Q: The target is an F5/8 type C domain-containing protein: KCRYALGMQDGTISDENLSASSAWSDSTAAKHSRLESSEGDGAWCPAGPVYPNDAEYLEIDLSQLHFLTLVGTQGRHAGGHGKEFARTYRLHYSRDRHRWLAWRDRWGNEVISGNDNTNEVVLKDLGPPIIARYVRFYPRADRVMSVCLRVELYGCVWRGCSMGAWGSQMGWSVWTTSPRPRSCESGLGTTTWDGETTPSSTATWRWNLNSITS

The starting minibinder is: MSRSERSLEDIEEAIRALREAIEIIRANPGLQKHLEAVEELEREARELLRRGGEPAAERAALRVRMEKVLKAMRDRGPDIHAASLLFQARFLLQ

Predicted complex (target, then binder):
Amino acid sequence: KCRYALGMQDGTISDENLSASSAWSDSTAAKHSRLESSEGDGAWCPAGPVYPNDAEYLEIDLSQLHFLTLVGTQGRHAGGHGKEFARTYRLHYSRDRHRWLAWRDRWGNEVISGNDNTNEVVLKDLGPPIIARYVRFYPRADRVMSVCLRVELYGCVWRGCSMGAWGSQMGWSVWTTSPRPRSCESGLGTTTWDGETTPSSTATWRWNLNSITS
Amino acid sequence: MSRSERSLEDIEEAIRALREAIEIIRANPGLQKHLEAVEELEREARELLRRGGEPAAERAALRVRMEKVLKAMRDRGPDIHAASLLFQARFLLQ
């Protein structure tokens, strides 16, 4: 199943692949945004409030394309001293860090309900799922306040649309473990790259990941 | 005008945020060095409220002093909540 934690919590995603629009301090920099971590000051926190300016983000570079099916978020617990969390957020994603797309649910909504406290993990299904290398979390607030995030991404390595085409004739992607069934069927969009289709928000979802529970 | 429509309610809310920041500072020994400065900010905000939110120059001067305190607090990472209350108060006094 394509629901593995991709490496924030366990460190597989290295600190060099984490960045942010800003940070409150070195102890709340992007590298401190790992789910369930208490390192540093217990989360990533932007340099100032996110309202009314909603341009602050945490960015994760997965180093290669992944199929993303869930995200997890936490606030800043900091051993009980943290008070900051994001009640809502948006996701942007990209394959090249140049062209970015906003994630939307089946109904076109970009805003994802997140946390209501600092310590509990909230998991959210991405239906439709994302195919991307880069993901940005944009925390939101409805008043001038500080917000902080710890996060995890869930999915699997994506190897392109070769399941129905002839990857077996090539035989060279033995180290890929990504499931491929639905990724090529979501190709109602267009791509500028051979063998990959930009996901379409209007595609019929036959994806069964919405029944996952951790 | 639009400034006066926001002025008194925003100043009242700023005062509440500053009082909450003072409570956090008092509860945290590492923050005590900021206490006098934040208490003075709260007193100045109360005086601004008493005078109906006038004049604009005093509002601007207060915001500058808030920024100075915020800059000093940023180096103390664990105290983000107190700093966020000062951000909120400064925003309300625009």

A: All structures and binding effects here are computed predictions, not measurements.

Q: Binder Phe87 rests on target Trp24, Gly48 and Pro49, and binder Phe91 on target Pro52 and Val144. Is binding diminished with F87L plus F91L?

A: Yes, predicted binding is diminished, so the starting design remains the template. No reliable pose emerges. Leucines may cover these loops less fully than aromatic rings, though neither replacement can be blamed individually.

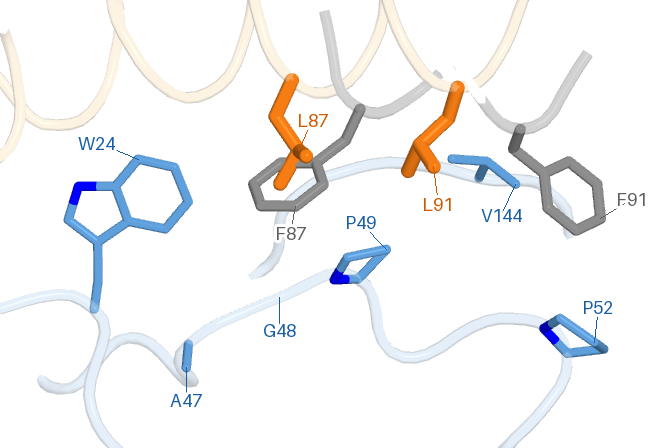
F87L and F91L, with old side chains gray, new ones orange and target residues blue, including Trp24, Pro49, Pro52 and Val144. Dashes in these pictures mark polar contacts in a single prediction; only those that persist from model to model count as bonds in the text.

Q: Would F91K alone, changing the ring against target Pro52 and Val144, cost the binder grip?

A: Yes, its modelled grip loosens, and its placement is uncertain. Charged lysine probably suits this nonpolar patch poorly.

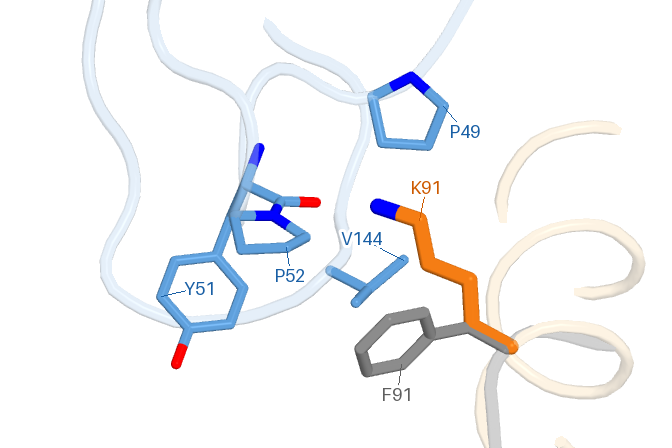
F91K overlaid on the template's pose, near target Pro52 and Val144.

Q: Binder Pro78 grazes target Asp41 and Arg76, while binder Ile80 nestles against target Trp24, Cys45, Arg76 and Glu84. Which direction does binding move with P78H plus I80Q?

A: Downward, in the prediction, with no dependable pose. Burying a polar glutamine may be costly, but the histidine could also contribute.

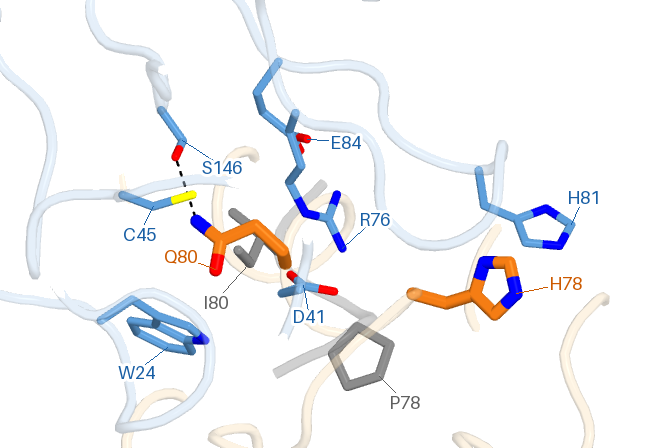
P78H and I80Q with target Trp24, Asp41, Cys45 and Arg76.

Q: Binder Arg74, on helix 3, lies against target Trp24 and hydrogen-bonds to the target's Ala47 backbone. Does R74V do anything to binding?

A: Yes, it weakens predicted binding, leaving the new contacts uncertain. Valine lacks arginine's reach and hydrogen-bonding group, either of which may matter.

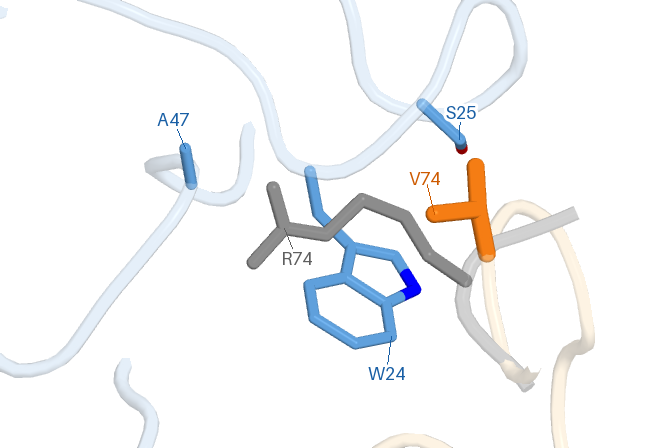
R74V beside target Trp24, Ser25 and Ala47.

Q: Which direction does affinity move with R74F, at that same contact with target Trp24 and Ala47?

A: Computed affinity falls, and no trustworthy pose results. Both a small and a large hydrophobe fare worse, suggesting that arginine offers more than bulk.

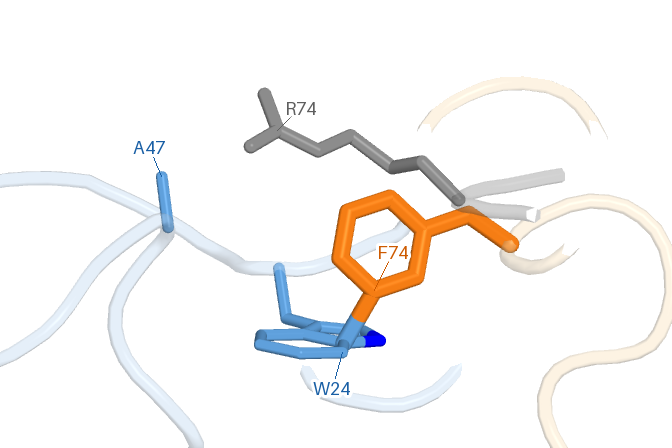
R74F beside target Trp24 and Ala47.

Q: Is binding diminished by F87I, which replaces the ring over target Trp24, Gly48 and Pro49?

A: Yes, it is predicted to be. The pose is unresolved, but branched isoleucine probably cannot match a flat ring against this surface.

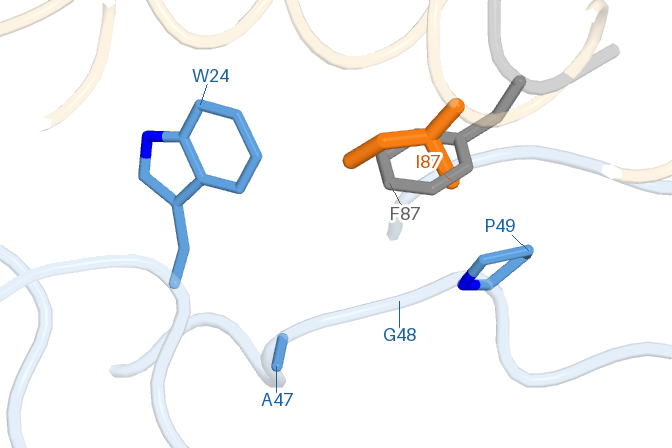
F87I with target Trp24, Gly48 and Pro49.

Q: Would I80S, at the contact with target Trp24, Cys45, Arg76 and Glu84, loosen the grip?

A: Yes, a looser grip is expected, with no clear placement. Small, polar serine likely leaves isoleucine's space unfilled.

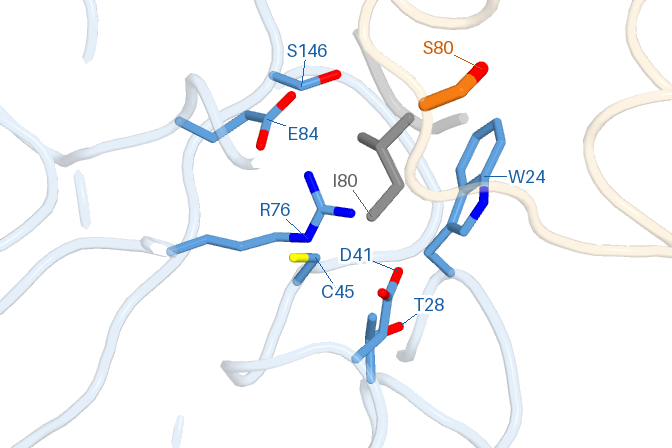
I80S overlaid on the template's pose, among target Trp24, Cys45, Arg76 and Glu84.

Q: Which way does binding move with F87E, again facing target Trp24, Gly48 and Pro49?

A: Downward, by prediction. The contacts are uncertain, but glutamate presumably pays to shed water against this largely nonpolar surface.

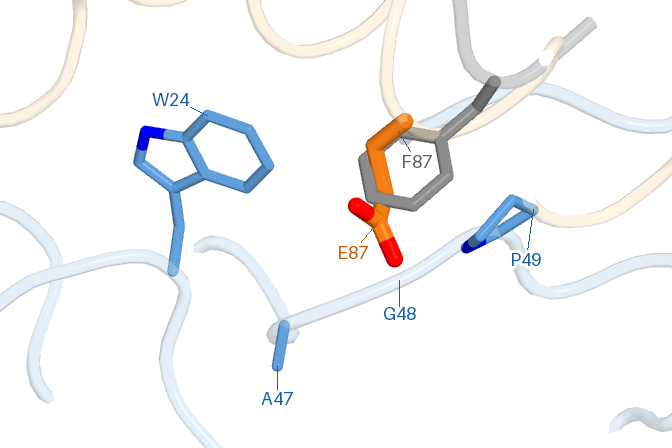
F87E with target Trp24, Gly48 and Pro49.

Q: Binder Pro78 only brushes target Asp41 and Arg76. Does P78A alone do anything at all?

A: Yes, it greatly strengthens predicted binding, and this variant becomes the template. The binder's Ala78 backbone hydrogen-bonds to target Trp24. Binder Met73 now also meets that tryptophan, binder Arg74 bonds to the target's Ala23 backbone, and binder Asp79 forms a salt bridge with target Arg76, although binder Phe91 leaves target Pro52. Proline is rigid and lacks a backbone NH, so removing it plausibly lets the start of helix 4 settle better against the target.

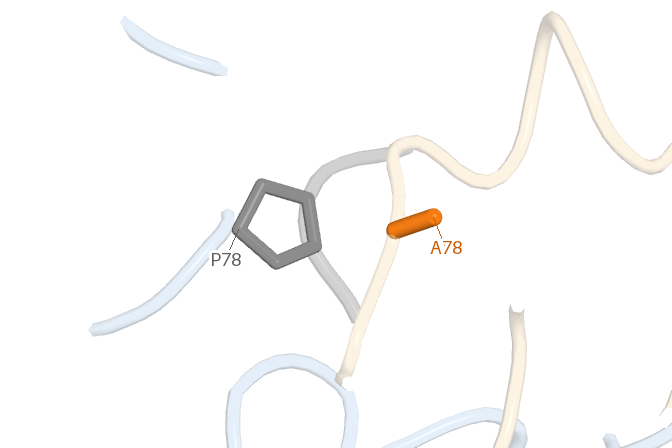
P78A, with the earlier binder overlaid on the new pose.

Q: Binder Ile80 now touches target Trp24, Cys45, Arg76, Ser146 and Cys148. Which direction does affinity move with I80Y?

A: Sharply downward, as computed. Tyrosine keeps most of those neighbours, trades target Arg76 for Glu84 and hydrogen-bonds to the target's Pro46 backbone. However, binder Ser84 loses its bond to the target's Ser146 backbone, so the larger ring may nudge the helix out of position.

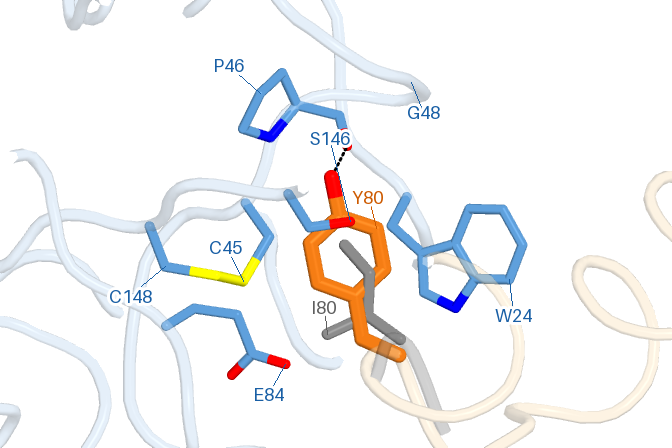
I80Y among target Trp24, Cys45, Pro46, Glu84 and Ser146.

Q: Binder Gly77 makes only slight contact with target Trp24 and Ser25. Is binding diminished in the G77Y variant?

A: Yes, predicted binding is much diminished. Tyrosine finds no lasting partner, and binder Ala78 loses its backbone bond to target Trp24. Glycine may permit a backbone shape that tyrosine resists.

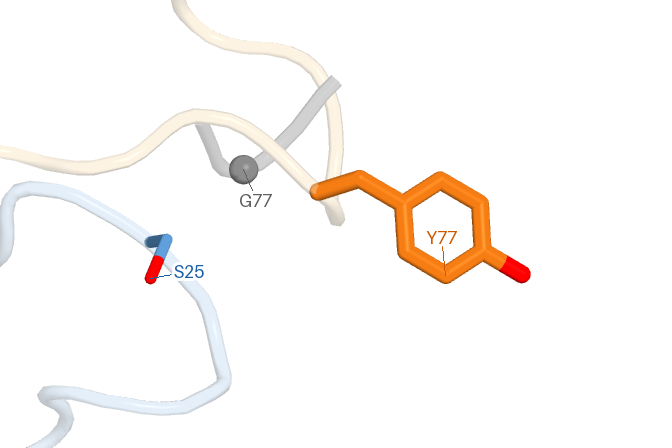
G77Y near target Ser25.

Q: Binder Asp10, on helix 1, has no persistent target contact, while binder Asp79 pairs with target Arg76 but sits near negatively charged target Asp41. Would D10N plus D79S lose grip?

A: No, the modelled grip tightens, and both replacements join the template. Binder Asn10 still has no steady partner, while binder Ser79 hydrogen-bonds to target Trp24 and binder Ala78 stops doing so. Binder His81 swaps packing against target Glu84 for a backbone hydrogen bond with it. The new bonds and relief of charge repulsion may outweigh the lost salt bridge, though this step isolates neither replacement.

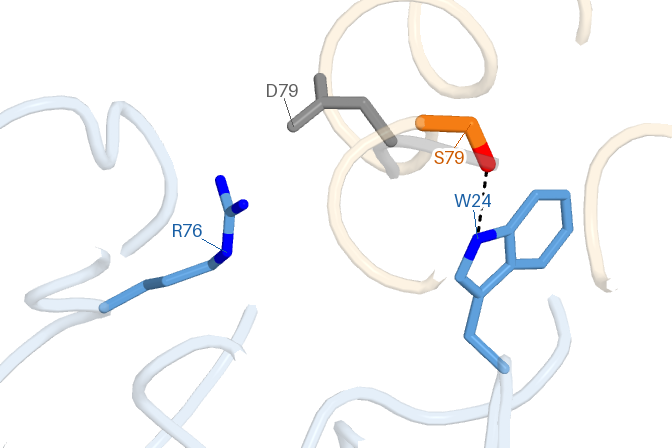
D79S with target Trp24 and Arg76.

Q: Binder Phe87 still covers target Trp24, Gly48 and Pro49, and binder Gln88 leans on target Val144. Which direction does binding move with F87W plus Q88Y?

A: Steeply downward, the prediction says, without a credible pose. The larger side chains may crowd these loops, but either could be responsible.

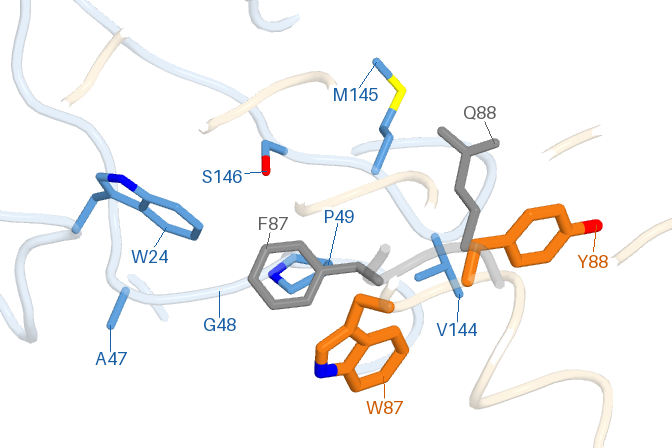
F87W and Q88Y with target Trp24, Pro49 and Val144.

Q: Binder Ser79 bonds to target Trp24, and binder Ser84 sits against target Ser146, bonding to its backbone. Does S79D plus S84E do anything to binding?

A: Yes, it greatly weakens predicted binding. Binder Asp79 scarcely reaches target Trp24, and binder His81 loses its backbone bond with target Glu84. The binder's own Glu84 keeps the bond to target Ser146 and contacts target Met145. Added negative charge near the target's acidic residues may hurt, though the replacements' effects cannot be separated.

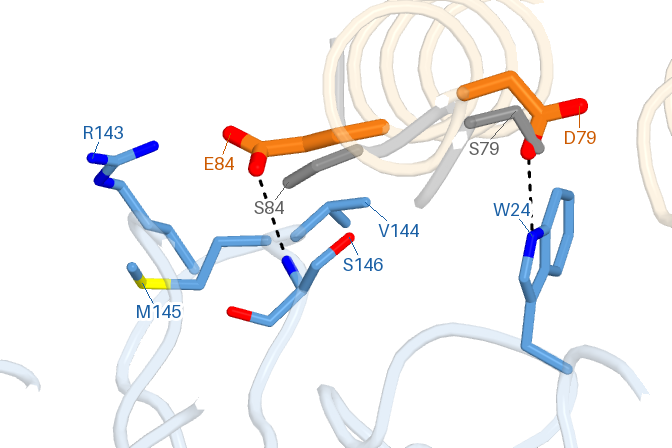
S79D and S84E with target Trp24, Met145 and Ser146.

Q: Binder Ile80 sits among target Trp24, Cys45, Arg76 and Ser146. Which way does affinity move with I80E?

A: Predicted affinity drops steeply, and the binder has no well-defined placement. Burying a carboxylate probably costs more than target Arg76 can repay.

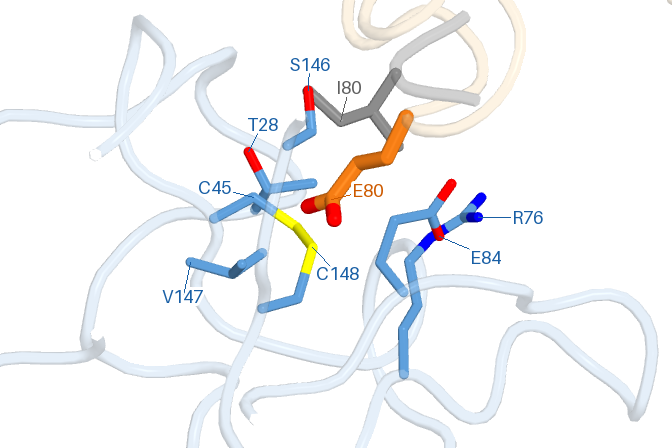
I80E overlaid on the template's pose, near target Cys45, Arg76 and Glu84.

Q: Which design ranks highest overall?

A: The one carrying D10N, P78A and D79S, predicted to bind far better than the start, with a confidently modelled interface: MSRSERSLENIEEAIRALREAIEIIRANPGLQKHLEAVEELEREARELLRRGGEPAAERAALRVRMEKVLKAMRDRGASIHAASLLFQARFLLQ

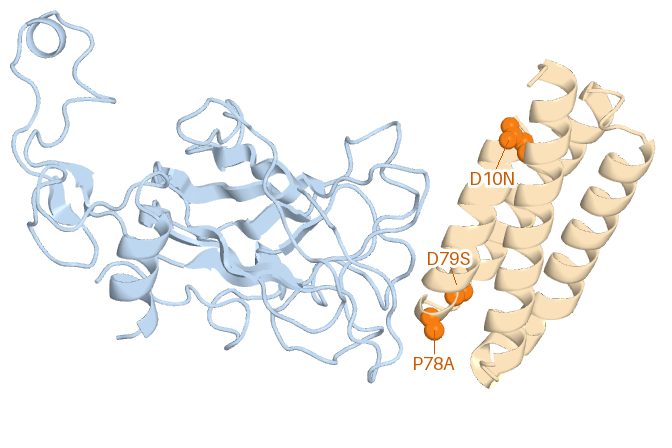
The final complex, with the target pale blue, the binder pale orange and the D10N, P78A and D79S side chains as orange spheres.

Q: What does this target want from a binder?

A: The predictions favor surrounding target Trp24 with binder Met73, Arg74, Ser79, Ile80, Ala83 and Phe87. On the binder, they prefer a long hydrogen-bond donor at 74, a medium aliphatic side chain at 80, and phenyl rings at 87 and 91. Binder His81 engages target Lys83 and Glu84, binder Ser84 bonds to target Ser146, and binder Gln88 and Phe91 cover target Val144.

They also favor small residues early in helix 4: glycine at 77, alanine rather than proline at 78, and probably neutral serine at 79. They disfavor charge at 80, 87 or 91, serine at 80, and tyrosine at 77 or 80. Judged only as pairs, acids at 79 and 84 and large rings at 87 and 88 are also best avoided.